Designing a minibinder for a tetratricopeptide repeat protein

How does a small protein grip a surface where oily side chains sit among polar and charged ones? Covering leucine and valine releases water, which generally helps, but burying an aspartate or lysine without a partner is costly. A mostly helical site on a tetratricopeptide repeat protein from Oscillatoriophycideae poses this problem for a 65-residue minibinder.

The target sequence, which may be one domain of the full protein: MAACNNAETLAPNDLNIKDSRGLVRALTGDNKGAIEDFQAFIQGTNNREAEERRQSWINDLENNQNPFTSEELDKLKKESESN

The starting binder: SLSPKEKEEISKLGIAILEKMAGQPPASGSKITLMAIKMIEASQIKSPKELIEFFKKELEKVEAS

This is the structural model for those sequences.
Amino acid sequence: MAACNNAETLAPNDLNIKDSRGLVRALTGDNKGAIEDFQAFIQGTNNREAEERRQSWINDLENNQNPFTSEELDKLKKESESN
Amino acid sequence: SLSPKEKEEISKLGIAILEKMAGQPPASGSKITLMAIKMIEASQIKSPKELIEFFKKELEKVEAS
């Protein structure tokens, strides 16, 4: 039964890793990888505000725009504290 | 802009930092996000060489904790 071990549960930190890896991928120009990570975060989160923020980031990245202005990072810090 | 080699190195360092932090106690989720923001902020003001050194130093701090 070797195939079922890695798909059975998601650790709470897996979502934080997706979110933060997506941020790192965006800063290094890997927009496709960042979008994949943010989409995975959206599927696993129960926070609608966080979901909507990542959808906005995905839209910016798809248009080769940097979503991480000083204002956006401040909002992300507040979201991090609320969760 | 970053060269492909610099992008790969920075990505590996950043992911290593975040994975080390994720293995810490349950309160580490907020720390993971705040570290990622710190990395993005540094990327906006540091040269590629300075950014790589910044990430190396942050990884050393996390490994020492």

All structures and effects on binding described here come from computation, and none has been measured. Each trial makes a substitution in the parent sequence, meaning the best design so far, and is compared with it. Substitutions are always in the binder. The starting design has no reliably predicted position on the target, so its contacts are unknown.

Trial 1 makes I40V in the binder's second helix, and the change is computed to be unfavorable. Valine keeps the branched, nonpolar character of isoleucine with one carbon fewer. Neither version is placed reliably enough for contacts to explain the result, and the starting design remains the parent sequence.

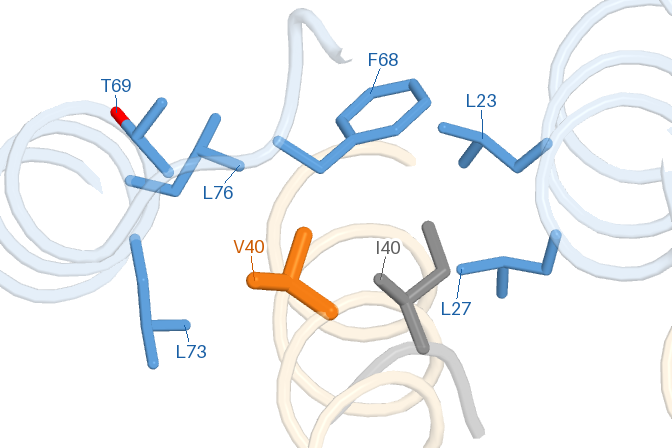
The I40V substitution, with the old side chain in gray, the new one in orange, and target residues L23, L27, F68, T69, L73 and L76 in blue. Throughout, dashed lines are the polar contacts of just the one model drawn; the text follows the consensus of the predictions, so the two can differ.

In trial 2, A22Q in the first helix is predicted to diminish binding. A small methyl group that suits helices gives way to a longer, polar amide. What either side chain meets on the target is uncertain, and alanine stays.

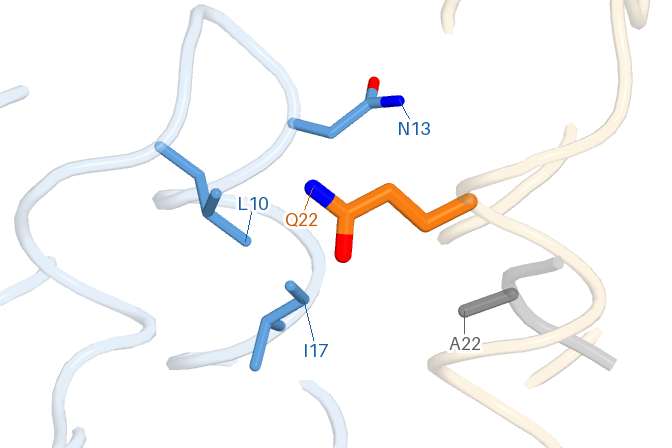
A22Q, shown with target residues L10, N13 and I17.

Trial 3 tries L18Y, a turn earlier on the same helix, and the computed effect is unfavorable. Tyrosine replaces a branched hydrocarbon with a flat ring ending in a hydroxyl. The binder's placement remains unsettled, so the loss cannot be traced to a contact.

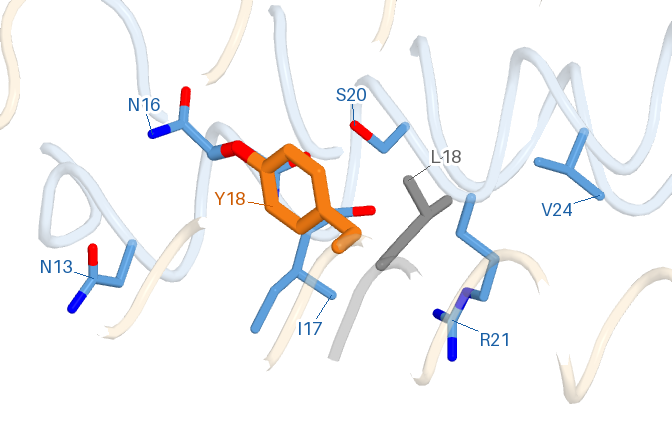
L18Y, with target residues including N16, I17, S20, R21 and V24.

L18W, in trial 4, is predicted to diminish binding. Tryptophan offers more nonpolar surface than leucine, but it is also rigid and needs more room. The added bulk does not produce a dependable model of the complex.

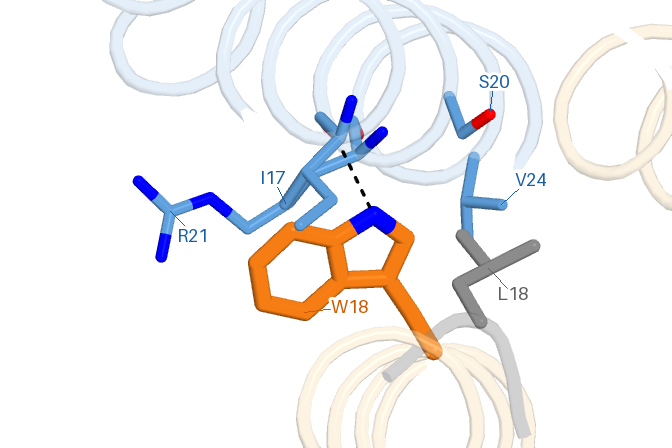
L18W alongside target residues I17, S20, R21 and V24.

Trial 5 introduces L18D, which is computed to be unfavorable. Aspartate is short, negatively charged and a poor helix former. With both rings and an acid faring worse, a medium-sized aliphatic side chain seems to suit this position, although there are no trustworthy contacts to confirm it. Leucine is kept.

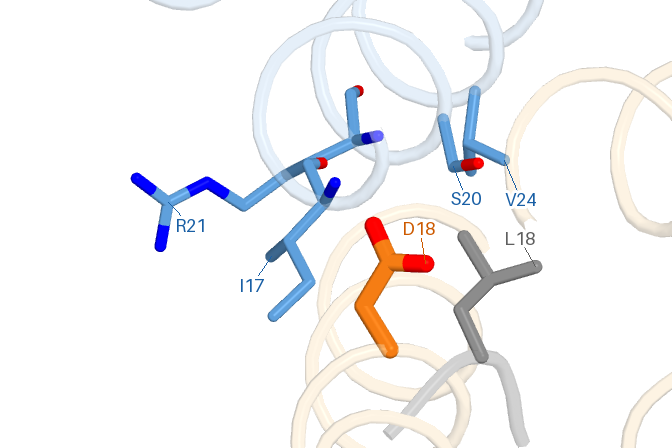
L18D, drawn with target residues I17, S20, R21 and V24.

For T33S, in trial 6, the prediction is diminished binding. This second-helix substitution keeps the hydroxyl and removes a methyl group. The methyl may matter, but the binder's position is too uncertain to say how.

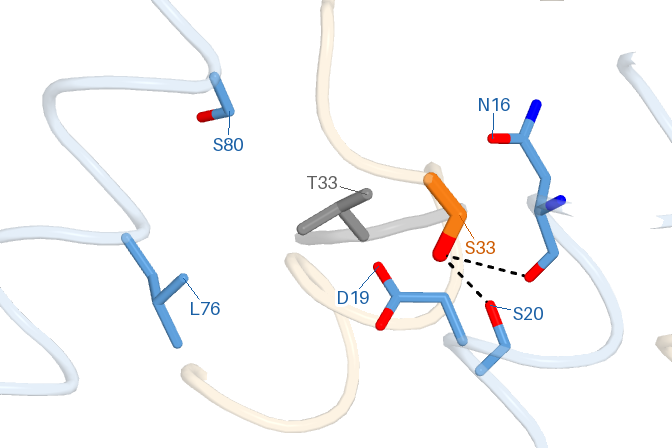
T33S, with target residues N16, D19, S20, L76 and S80.

Trial 7 makes M39E in the second helix and is computed to be unfavorable. A flexible nonpolar chain becomes a charged one, which would be costly in a buried spot. Neither model establishes whether the target covers this position.

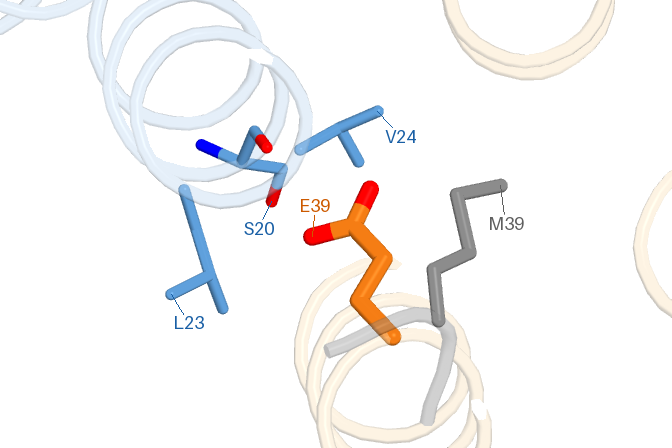
M39E, with the old binder laid onto the new pose and target residues S20, L23 and V24 drawn.

In trial 8, Q44K is predicted to diminish binding. Glutamine, here on the second helix, can both donate and accept hydrogen bonds, whereas the lysine side chain only donates and carries a positive charge. With the interface unresolved, the cause stays open.

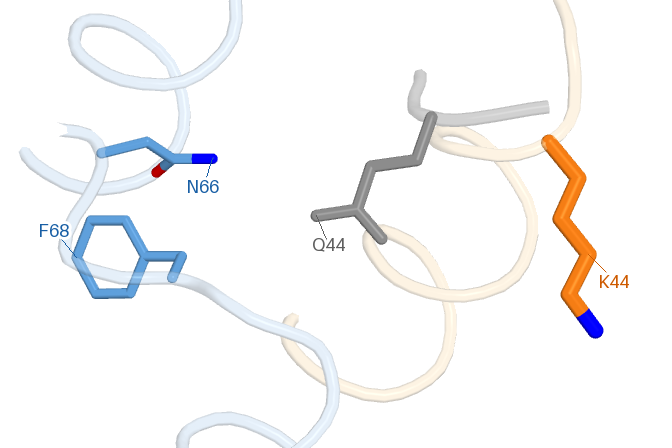
Q44K beside target residues N66 and F68.

Trial 9 puts I37D into the second helix, with an unfavorable computed result. The substitution removes nonpolar surface and adds a carboxylate that prefers to stay in water. No reliable contacts are available before or after.

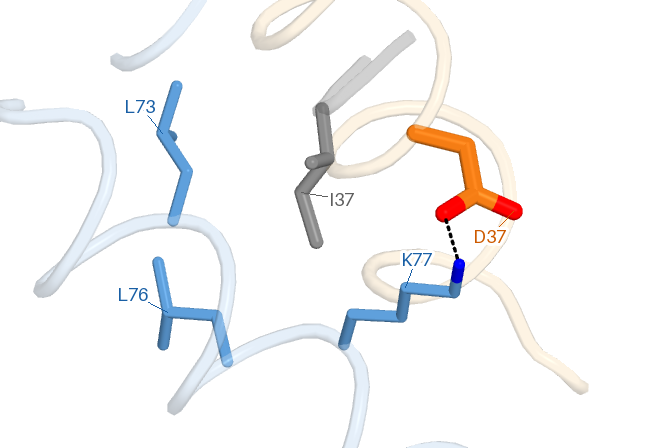
I37D, shown with target residues L73, L76 and K77.

I37T, in trial 10, is predicted to diminish binding. Threonine branches close to the backbone as isoleucine does, but is smaller and more polar. Together with the aspartate result, this suggests a preference for hydrocarbon at position 37, though the binder's placement is still in doubt.

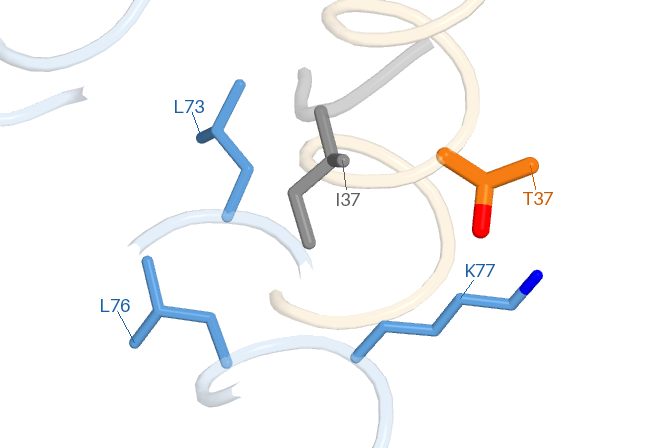
I37T, shown with target residues L73, L76 and K77.

Trial 11 tests I32P, and it is computed to be unfavorable. Proline lacks the backbone hydrogen used in helical hydrogen bonds, so it may disturb the early part of the second helix. That inference rests on general chemistry, since neither complex is well defined.

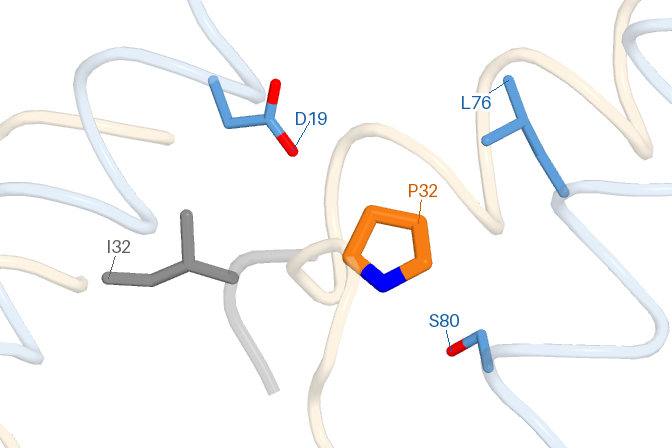
I32P, with the old binder superimposed on the new pose and target residues D19, L76 and S80 drawn.

In trial 12, I32N leaves predicted binding about the same. The binder still has no clear position on the target. That a small polar amide can stand in for isoleucine hints that isoleucine contributes little here. The parent sequence is unchanged.

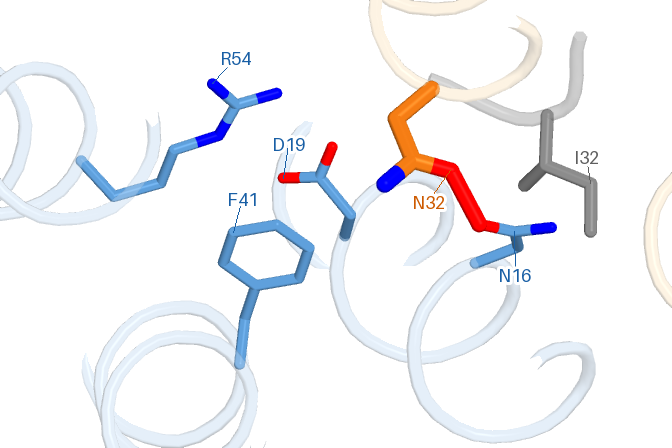
I32N, with the old binder overlaid on the new pose and target residues N16, D19, F41 and R54 drawn.

Trial 13 makes S11D in the first helix, which is predicted to diminish binding. A small neutral hydroxyl becomes a charged group that is harder to strip of water. The modelled contacts are too uncertain to show whether that is the reason, and serine stays.

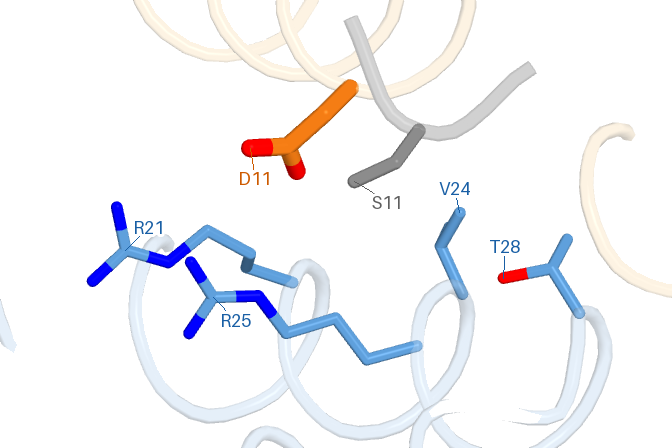
S11D alongside target residues R21, V24, R25 and T28.

Trial 14 tests I32L, and it is computed to be strongly favorable. The binder now takes a well-defined position, with its L32 resting against target N16 and I17. Leucine and isoleucine have the same atoms, so shape is a likelier explanation than oiliness. Leucine branches one carbon farther from the backbone, which may let it fit this patch, and it suits a helix better than isoleucine, asparagine or proline. I32L is carried into the parent sequence.

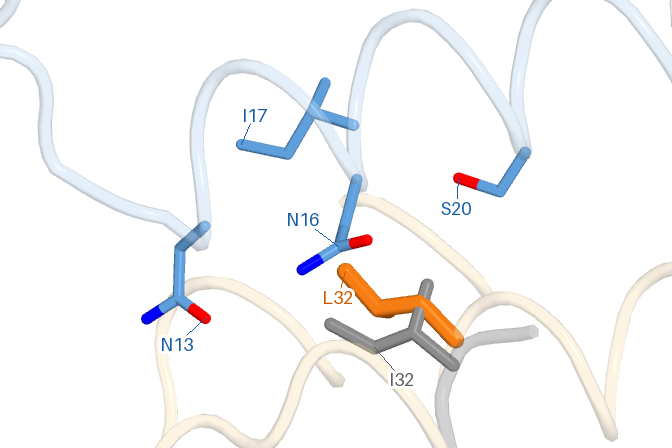
I32L, with target residues N13, N16, I17 and S20.

In trial 15, E41D is predicted to diminish binding sharply. In the parent sequence, E41 on the second helix forms a salt bridge with target K77. Aspartate has the same charge but is one methylene shorter, and it only grazes target L73 and K77. Binder I37 also loses its contact with target L73. The salt bridge apparently depends on glutamate's reach, and it may help hold the neighboring nonpolar contact in place. Glutamate is retained.

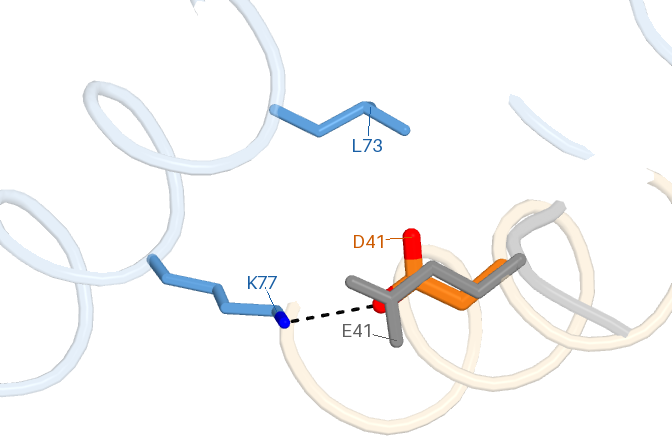
E41D beside target residues L73 and K77.

Trial 16 makes I40V, now with L32 present, and it is predicted to boost binding. Isoleucine lies against target L23, L27, F68 and L73. Valine keeps the leucines and gives up F68, while binder A22 loses contact with target I17. These losses do not by themselves explain a gain, though the smaller side chain may let the helix sit more comfortably.

The same substitution is computed to be unfavorable in trial 1, so any such advantage seems to depend on the binding arrangement that comes with L32. The parent sequence now carries both I32L and I40V.

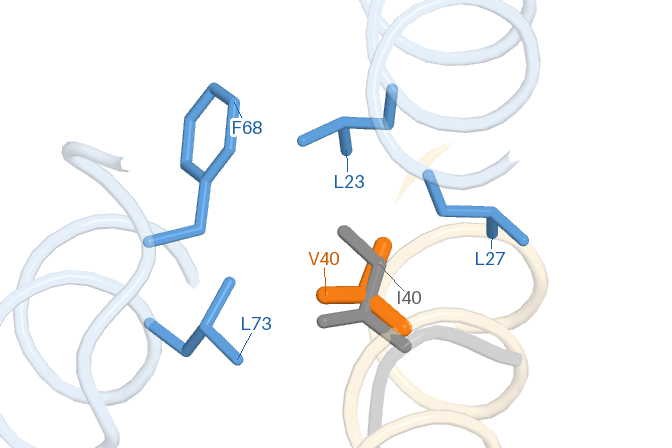
I40V, drawn with target residues L23, L27, F68 and L73.

G29A, in trial 17, is computed to be unfavorable. Glycine, early in the second helix, only brushes target N13 and N16, while alanine makes fuller contact with N16. Closer contact would ordinarily seem helpful, so the result is not obvious from the interface. Perhaps the backbone needs glycine's flexibility here, or the methyl crowds the approach. Glycine stays.

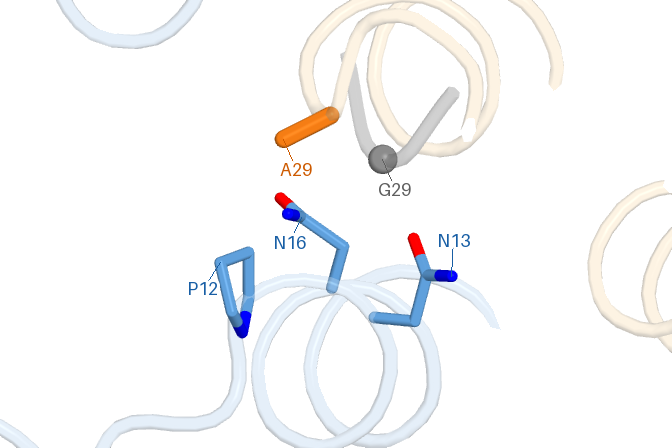
G29A, with target residues P12, N13 and N16.

Trial 18 introduces I37M, and the computed effect is strongly unfavorable. Isoleucine nestles among target L73, L76 and K77, whereas methionine keeps L76 and K77 but loses L73. Binder V40 also parts from target L23, and binder Q44 loses its hydrogen bond to the backbone of target F68.

New contacts appear elsewhere, with binder I15, A22 and S30 meeting target R21, I17 and N83, respectively, and binder E41 is no longer close to the like charge of target D74. These evidently do not compensate. A plausible reading is that the long, unbranched methionine shifts the binder away from the leucine patch that compact isoleucine fits. The parent sequence keeps I37.

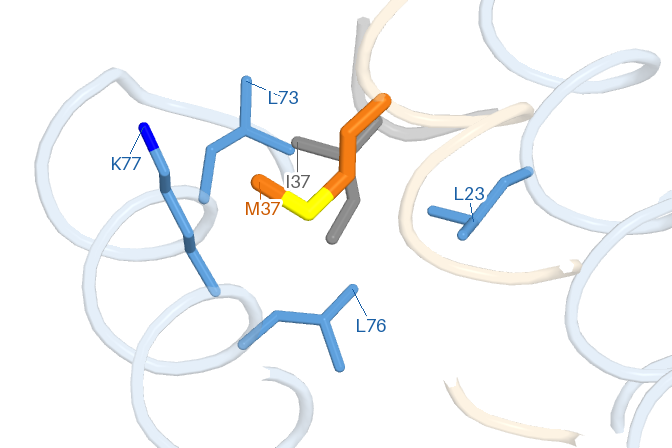
I37M alongside target residues L23, L73, L76 and K77.

In trial 19, T33K is predicted to diminish binding. Threonine forms a hydrogen bond with target N16 and leans on target L76. Lysine gives up both. It lies along target D19 and S80, forms salt bridges with target D19 and E79, and makes a backbone hydrogen bond to target S20, while binder L34 gains a contact with S80. It also brings its positive charge near target R54.

That repulsion, plus the cost of ordering and dehydrating a long charged chain, may outweigh the new salt bridges. Since serine also fares worse, albeit in the starting design, threonine's pairing of a hydroxyl with a methyl may be what suits this spot. T33 stays.

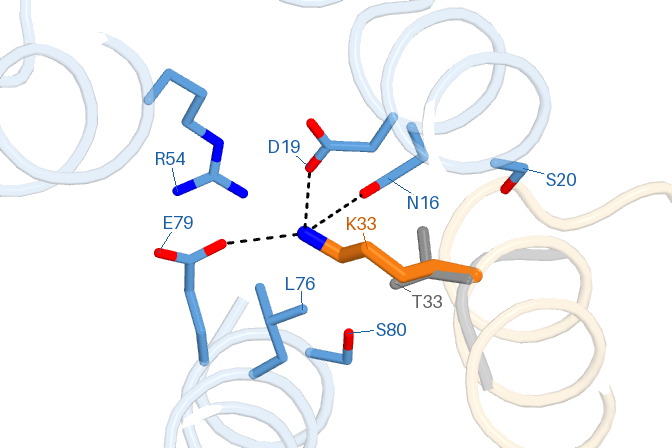
T33K, with target residues including N16, D19, R54, L76 and E79.

The best design overall carries I32L and I40V. It has a confidently modelled interface and is predicted to bind far better than the starting binder.

Its sequence: SLSPKEKEEISKLGIAILEKMAGQPPASGSKLTLMAIKMVEASQIKSPKELIEFFKKELEKVEAS

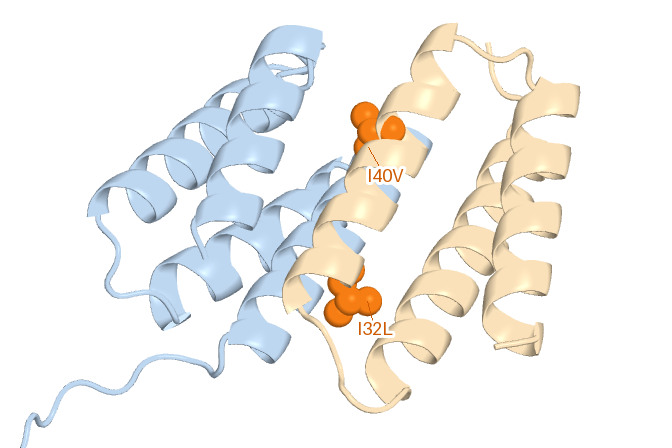
The whole final complex, with the target in pale blue, the binder in pale orange and the side chains that differ from the start as orange spheres.

For this target, the predictions favor a binder whose second helix presents compact nonpolar side chains to the leucine-rich surface. Binder A36 meets target S20 and L23, binder I37 fits against target L73, L76 and K77, and binder V40 covers target L23, L27 and L73. Binder L34 adds a contact with target K77. Leucine at binder position 32 brings the large computed gain, although it is not among the main contacts in the final model, and valine at 40 is favored only in its presence. The first helix lends support, with K7, I10 and S11 around target T28 and L18 against target S20.

Around that core, the predictions favor polar side chains with suitable reach: threonine at 33 to hydrogen bond with target N16, glutamate at 41 to pair with target K77, and glutamine at 44 to meet the backbone of target F68. They disfavor shortening the acid at 41, putting a polar residue or methionine at 37, and replacing glycine 29 with alanine or threonine 33 with lysine. Rings or aspartate at 18 and proline at 32 also fare poorly, though only the starting design tests them. Added contacts alone are a poor guide here, and predicted binding seems to depend more on the shape and length of each side chain.